Nanobody variants against a thioredoxin domain-containing protein

The target is a thioredoxin domain-containing protein from the Patescibacteria group, and the sequence used may be one domain of it.

Target sequence: MALLEFYGETCPHCVEMMPIIDKLIAEGVAIEKLEVWNNEENAKKMNEVNQNRCPGVPFFLNTKSDQWICGGTDEATLRLWAAGEKIQN

Starting nanobody (VHH) sequence: DVQLVESGGGLVQPGGSLRLSCAASGFTSSIKAMGWFRQAPGKEREFIGSINRKRSIEFYAVSEKGRFTISRDNSKNTLYLQMNSLRPEDTAVYYCAANTRGFFSSEWDYWGQGTLVTVSS

Co-folded model of the target and the binder:
């Protein structure tokens, strides 16, 4: 999938993002959610694609545009990210 | 509780090498990841890198690329930081930290007291 969210199940900022992510998914945005605190294979995948950009979760990566977000964000920024539009990092 | 004790700090000349150690004790089975931080005088604490308990995943801050290596000896519950090609700007108090949450966590639950590294001619 082109849109990846790496998250921790009990991470406070990740929990805060869940309603926004669920809304986008319900609208048809193909976001793949990868839990990394309790899943070593997903943590290894995050480390592989991270390129040392984000030391924690949530981490959002658009693999087609190379746009990324490290940490919690708002819905407007997340929509730009999903569209591959330039966001501030 | 977990206790972390750093050692190996000291005075070293530019271009030199130093290995820091961090001995972990107490409820060490709860530790998911360990990492190194440093704080230079007048600066914010800076993340250096981390390693998970199984030693299968390592993360290094971009600024330390290629000069620093993190390793872990699970039989001794000891974390290491190998520092090479040291520069005066590496002068800082170096801290060992551990977390019980997950490898990619911005929150760290346990901290050592720190060990001073001074790089000076």
């Amino acid at each position: 999938m082109a849109l990846l969210e790496f998250y921790g199940e009990t991470c406070p900022h990740c929990v805060e993002m869940m309603p926004i992510i669920d809304k986008l998914i319900a609208e048809g945005v193909a976001i793949e959610k990868l839990e990394v605190w309790n899943n070593e294979e997903n943590a290894k995948k995050m480390n592989e694609v991270n390129q040392n950009r984000c030391p924690g979760v949530p981490f959002f990566l658009n693999t087609k545009s190379d746009q990324w977000i490290c940490g919690g964000t708002d819905e407007a920024t997340l929509r730009l990210w999903a569209a591959g539009e330039k966001i501030q990092n | 509780d977990v206790q972390l004790v750093e050692s190996g700090g000291g005075l070293v000349q530019p271009g030199g090498s130093l290995r820091l150690s961090c001995a972990a004790s107490g409820f060490t089975s709860s530790i998911k990841a360990m990492g190194w931080f440093r704080q230079a005088p007048g600066k914010e604490r800076e993340f250096i890198g981390s390693i998970n308990r199984k030693r299968s995943i390592e993360f290094y801050a971009v600024s330390e690329k290629g000069r620093f290596t993190i390793s872990r000896d699970n039989s001794k519950n000891t974390l290491y930081l190998q520092m090479n090609s040291l520069r005066p700007e590496d002068t800082a108090v170096y801290y060992c930290a551990a977390n019980t949450r997950g490898f990619f966590s911005s929150e760290w639950d346990y901290w050592g007291q720190g060990t001073l590294v001074t790089v000076s001619s």

The site on the target includes a helical stretch with E40, A43, K44, M46 and N47, flanked by loops carrying W37 on one side and N52, C54, P55 and G56 on the other. The nanobody meets it with CDR2, CDR3 and a few framework residues. Numbering is sequential along each chain and follows no antibody scheme.

All structures and binding effects here are predicted by computation, and none is measured. Each variant is compared with the parent sequence, the best design up to that point. Changes are always in the binder.

Variant 1. S56->G + F59->N alters two CDR2 residues. S56 hydrogen-bonds to target E40, and F59 lies against target N52, C54 and P55. The pair is predicted to be strongly deleterious. No reliable binding pose emerges. Losing both a hydroxyl and an aromatic ring may be responsible, but their shares cannot be separated.

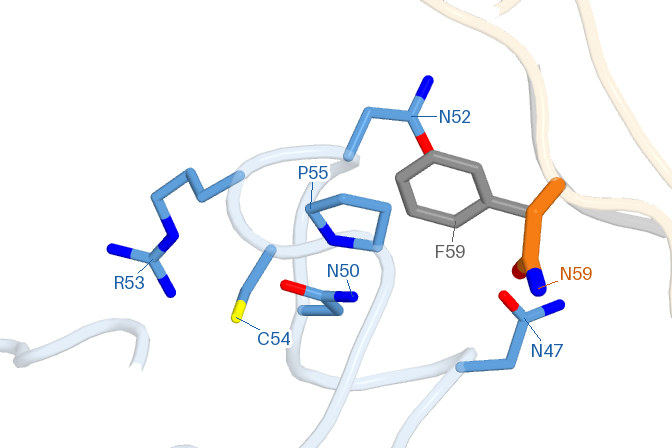
F59->N laid onto the parent's pose near target N52, C54 and P55, with the old side chain gray, the new one orange and target residues blue. Dashes in these pictures mark polar contacts in a single prediction; only those that persist from model to model count as bonds in the text.

Variant 2. F104->W enlarges a CDR3 ring that rests on target A43, M46, N47, P55 and G56, at a position with a backbone hydrogen bond to target W37. By the score, the variant is inferior. Tryptophan keeps these contacts and adds others, including target V36 and V57, but binder E58 loses its backbone hydrogen bond to target N47. The larger ring may fit only by disturbing the neighboring CDR2.

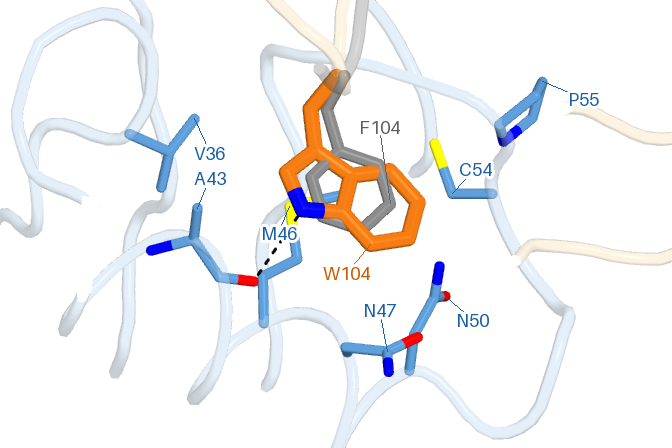
F104->W with target V36, A43, M46, N47 and P55.

Variant 3. F104->Q puts a polar amide in place of the same ring, between the target's helix and its P55 loop. The predicted effect is severely deleterious, and the binder can no longer be placed with confidence. Glutamine probably cannot supply the broad nonpolar surface that target A43, M46 and P55 favor.

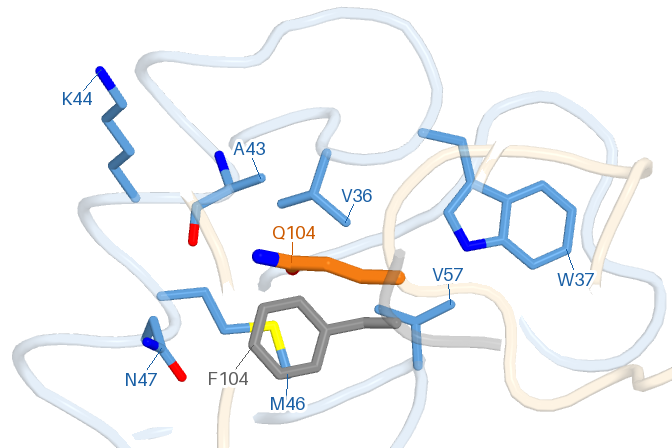
F104->Q laid onto the parent's pose, with target W37, A43, M46 and N47.

Variant 4. E58->I replaces an acidic CDR2 residue whose contact is a backbone hydrogen bond to target N47. This change is predicted to be beneficial and enters the parent sequence. Isoleucine makes the same bond, so the contacts do not explain the gain. A beta-branched side chain may steady the local backbone, or removing the charge may help.

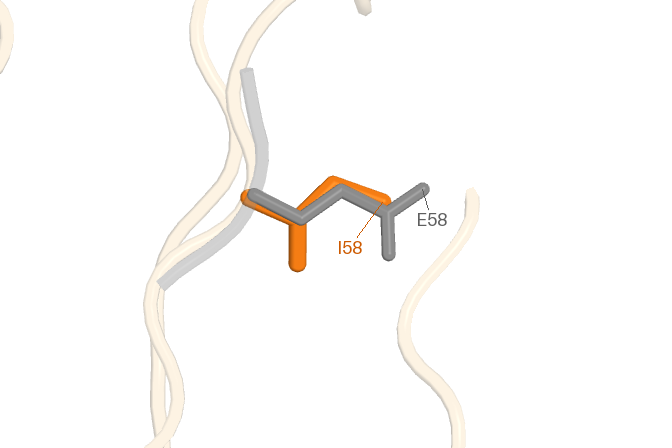
E58->I, with no target residue near enough to be drawn.

Variant 5. S106->G removes a small CDR3 side chain that only grazes target G56. The result is inferior to the parent by the score. Glycine has no lasting contact with the target. Since little contact is lost, added loop flexibility is a plausible part of the cost.

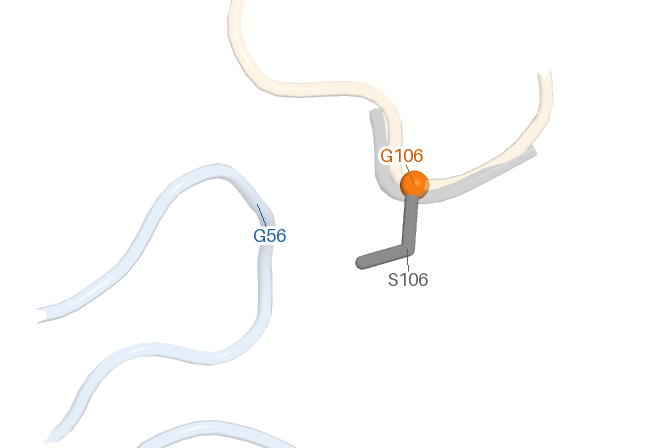
S106->G beside target G56.

Variant 6. F104->L swaps the ring for a smaller aliphatic group. In the current parent, F104 touches target V36, A43, M46, N47, P55 and G56 and has backbone hydrogen bonds with W37 and V57. Leucine is predicted to be highly deleterious. It retains the bond to target W37, but its packing shrinks to M46 and G56. Hydrophobic character alone seems insufficient without the reach and flat face of the ring.

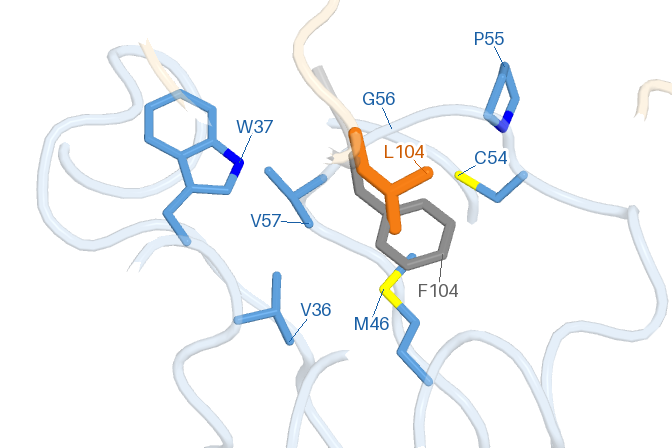
F104->L among target V36, W37, M46, P55 and G56.

Variant 7. R101->M + G102->F changes adjacent CDR3 residues. R101 leans on target W37, which G102 only brushes. The score places this variant far below the parent, and no dependable complex is modelled. Arginine may suit the face of the tryptophan, or the loop may need glycine's small size and backbone freedom. The paired change does not distinguish these explanations.

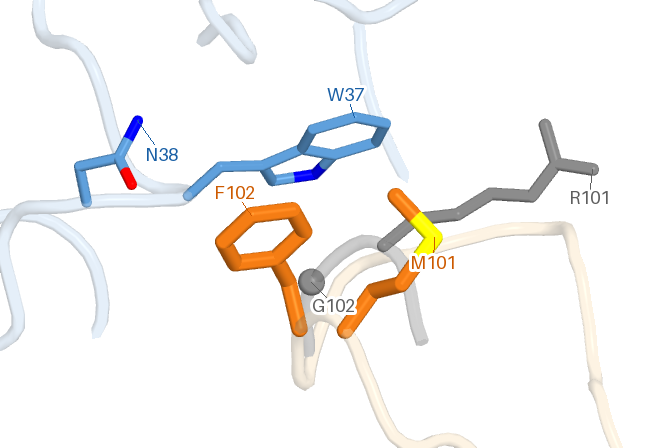
R101->M + G102->F near target W37 and N38.

Variant 8. S56->K replaces the hydroxyl that bonds to target E40 with a long, positively charged side chain. The prediction is deleterious. Despite their opposite charges, lysine makes only marginal contact with E40, and the hydrogen bond is gone. This position appears to need a short, well-placed donor more than a complementary charge.

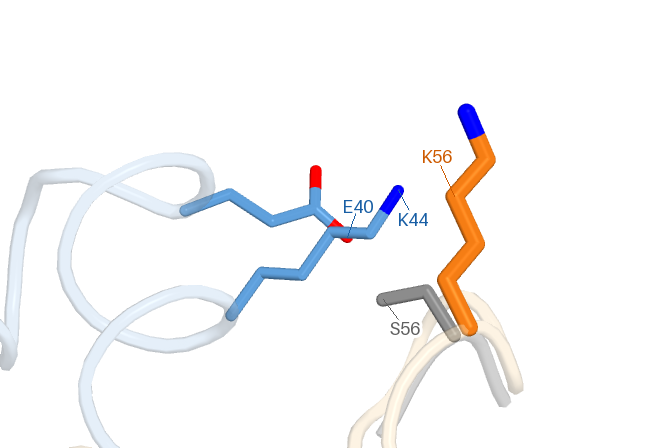
S56->K with target E40 and K44.

Variant 9. F59->L + F104->W changes both the ring on target N52, C54 and P55 and the ring beside target A43, M46 and N47. Together they are predicted to be strongly deleterious, leaving the pose uncertain. Tryptophan alone carries a smaller penalty in variant 2, which suggests that leucine adds to the damage, although the two parents differ at position 58.

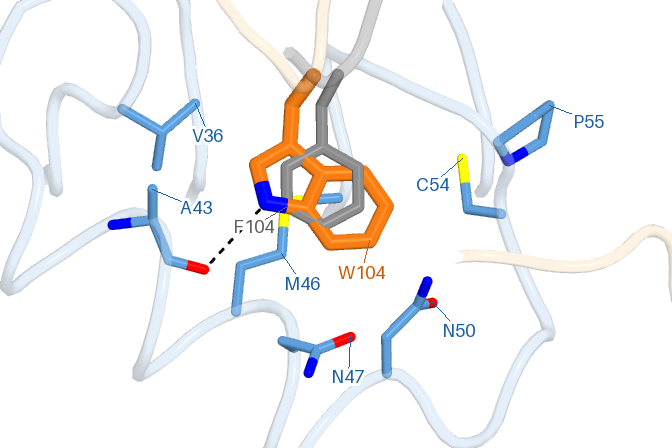
The F104->W part of the pair, with target V36, A43, M46, N47 and P55.

Variant 10. F59->T puts a small polar residue where the ring covers target N52, C54 and P55. The variant is inferior by the score. Threonine forms a hydrogen bond to target N47, but the ring's packing disappears, and binder F104 and framework F47 both lose contact with target P55. F59 probably helps seat that target loop against the binder, a role the new bond does not replace.

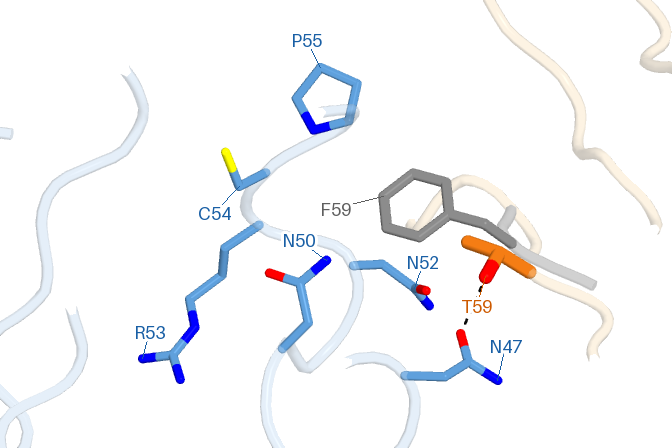
F59->T with target N47, N52, C54 and P55.

Variant 11. G102->S + F103->Y introduces hydroxyl groups at two CDR3 positions that only skim target W37. A large deleterious effect is predicted. With no trustworthy pose, there are no new contacts to explain it. This variant and variant 7 both remove G102, which is consistent with a role for glycine in shaping the loop, but neither tests it alone.

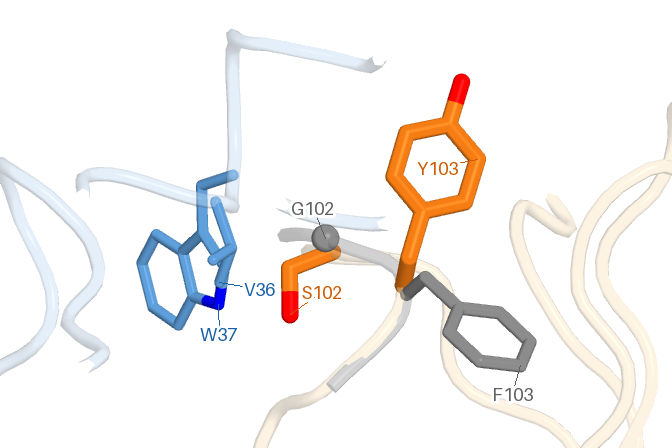
G102->S + F103->Y near target V36 and W37.

Variant 12. I57->Q changes the CDR2 residue that sits against A43, K44 and N47 on the target helix. It proves far inferior by the score, and the model finds no convincing placement. Isoleucine likely covers the alanine methyl group and the hydrocarbon part of the lysine, a surface less suited to a flexible, polar glutamine.

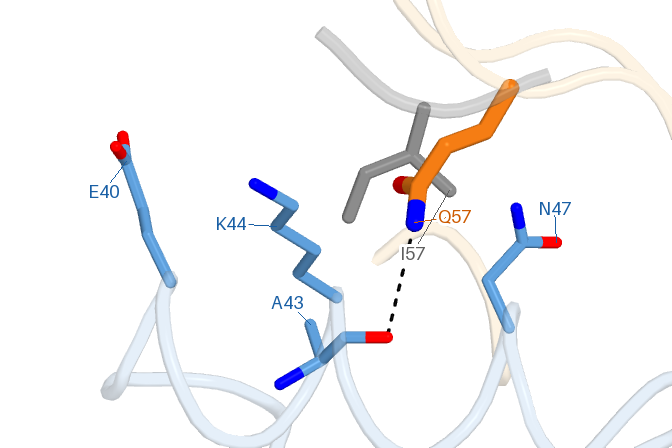
I57->Q with target E40, A43, K44 and N47.

Variant 13. F104->Y adds a hydroxyl to the ring lodged among target A43, M46, N47 and P55. The addition is predicted to be deleterious. Tyrosine keeps much of the packing and hydrogen-bonds to target N47, but contact with A43 is lost, as is the backbone bond from binder I58 to N47. As with tryptophan, a larger ring seems to interfere with the way CDR2 meets the helix.

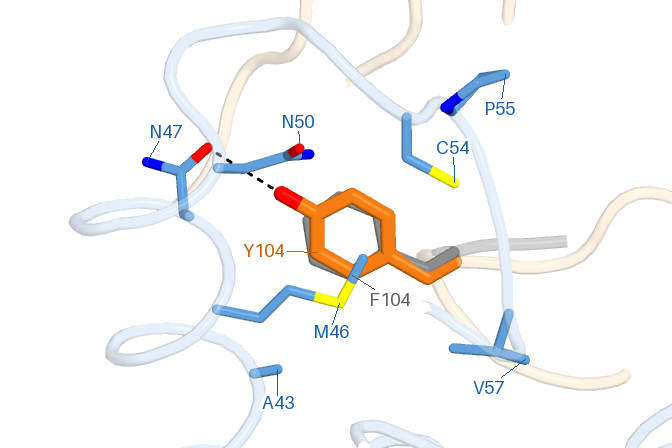
F104->Y among target A43, M46, N47, P55 and V57.

Variant 14. S56->H + F104->L replaces the hydrogen-bond partner of target E40 along with the ring between target M46 and P55. By the score, the combination is greatly inferior, and its binding mode is unresolved. Leucine alone carries a large penalty in variant 6 and could account for this, so the effect of histidine remains unknown.

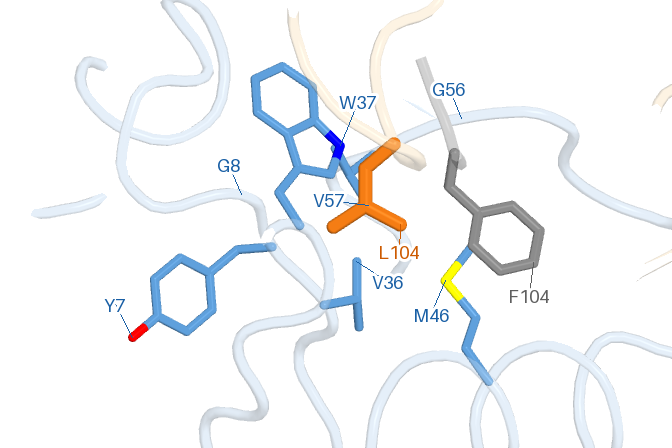
F104->L laid onto the parent's pose, with target V36, W37, M46, G56 and V57.

Variant 15. W108->Y exchanges aromatic residues at a CDR3 position with no persistent target contact. The change is predicted to be neutral, and the parent keeps W108. Tyrosine does not engage the target either, which probably explains the tolerance. Binder F104 loses its contact with target P55 at no evident cost.

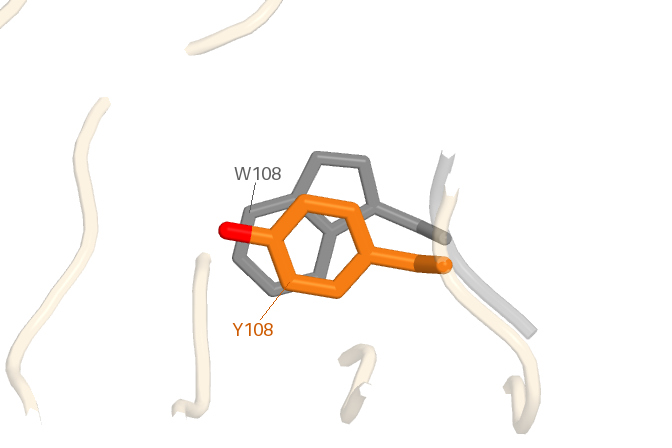
W108->Y, with no target residue within drawing distance.

Variant 16. S56->T + F103->L alters the serine bonded to target E40 and the phenylalanine that lightly touches target W37. This variant is superior by the score, and both changes pass into the parent sequence. T56 preserves the hydrogen bond to E40, while L103 makes a backbone hydrogen bond to W37. Threonine may hold its hydroxyl more firmly, or leucine may let CDR3 settle closer, but neither can be credited alone.

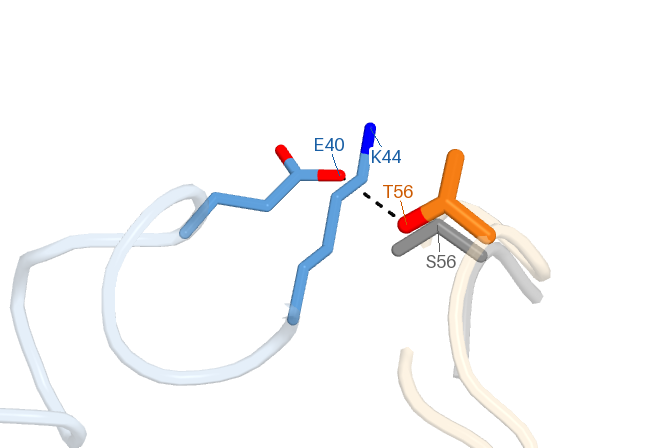
S56->T with target E40 and K44.

Variant 17. S106->F places an aromatic ring at a CDR3 position that has no stable target contact in the current parent. The change is predicted to be strongly beneficial and is kept. F106 spreads over target P55, G56 and V57 and reaches C70 and G71, while binder F104 makes a contact with target A43 that the immediate parent lacks. The likely reason is that the ring covers a surface beyond serine's reach, where the target's glycines allow a close approach.

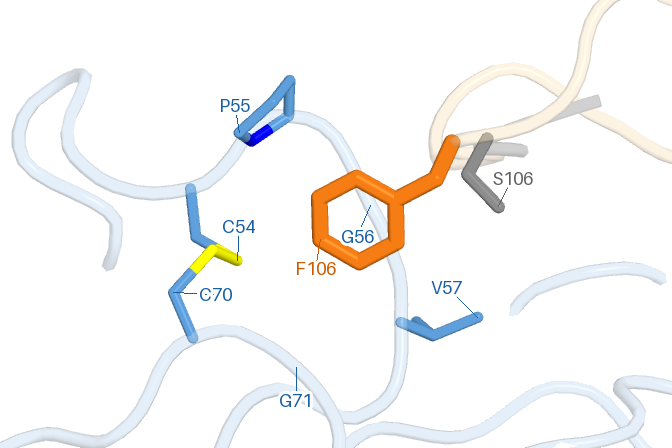
S106->F with target P55, G56, V57, C70 and G71.

The best design is variant 17, which carries S56->T + E58->I + F103->L + S106->F. It is far superior to the start by the score, and its interface is predicted with confidence.

Final sequence: DVQLVESGGGLVQPGGSLRLSCAASGFTSSIKAMGWFRQAPGKEREFIGSINRKRTIIFYAVSEKGRFTISRDNSKNTLYLQMNSLRPEDTAVYYCAANTRGLFSFEWDYWGQGTLVTVSS

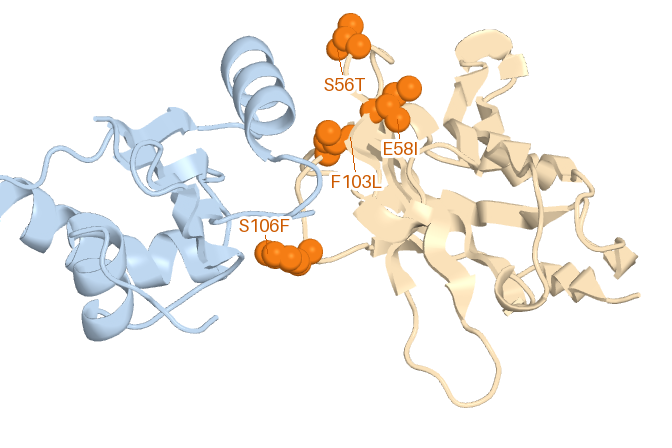
The whole final complex, with the target pale blue, the binder pale orange and side chains that differ from the start as orange spheres.

Against this target, the predictions favor three binder phenylalanines around the target's P55 loop. F59 covers target N50, N52, C54 and P55, F104 fits between that loop and the helix, and F106 extends the interface to target C70 and G71. Position 104 is particular about shape: tryptophan and tyrosine are inferior, and leucine and glutamine far more so.

Along the target helix, the favored binder residues are a nonpolar isoleucine at 57 and a short, hydroxyl-bearing side chain at 56 for target E40, which also forms a salt bridge with binder K54. Isoleucine is preferred to glutamate at 58, where the bond to target N47 is a backbone one. Binder R101 and S105 rest on target W37, and framework F47, Y60 and V62 meet target P55 or N52, though none of these is tested alone.

The predictions argue against polar replacements at binder positions 57, 59 and 104, lysine at 56 and glycine at 106, and they suggest caution around G102. A new hydrogen bond does not make up for lost or disturbed contacts in these variants. The largest predicted gain comes from keeping the existing rings and covering the adjacent surface with another.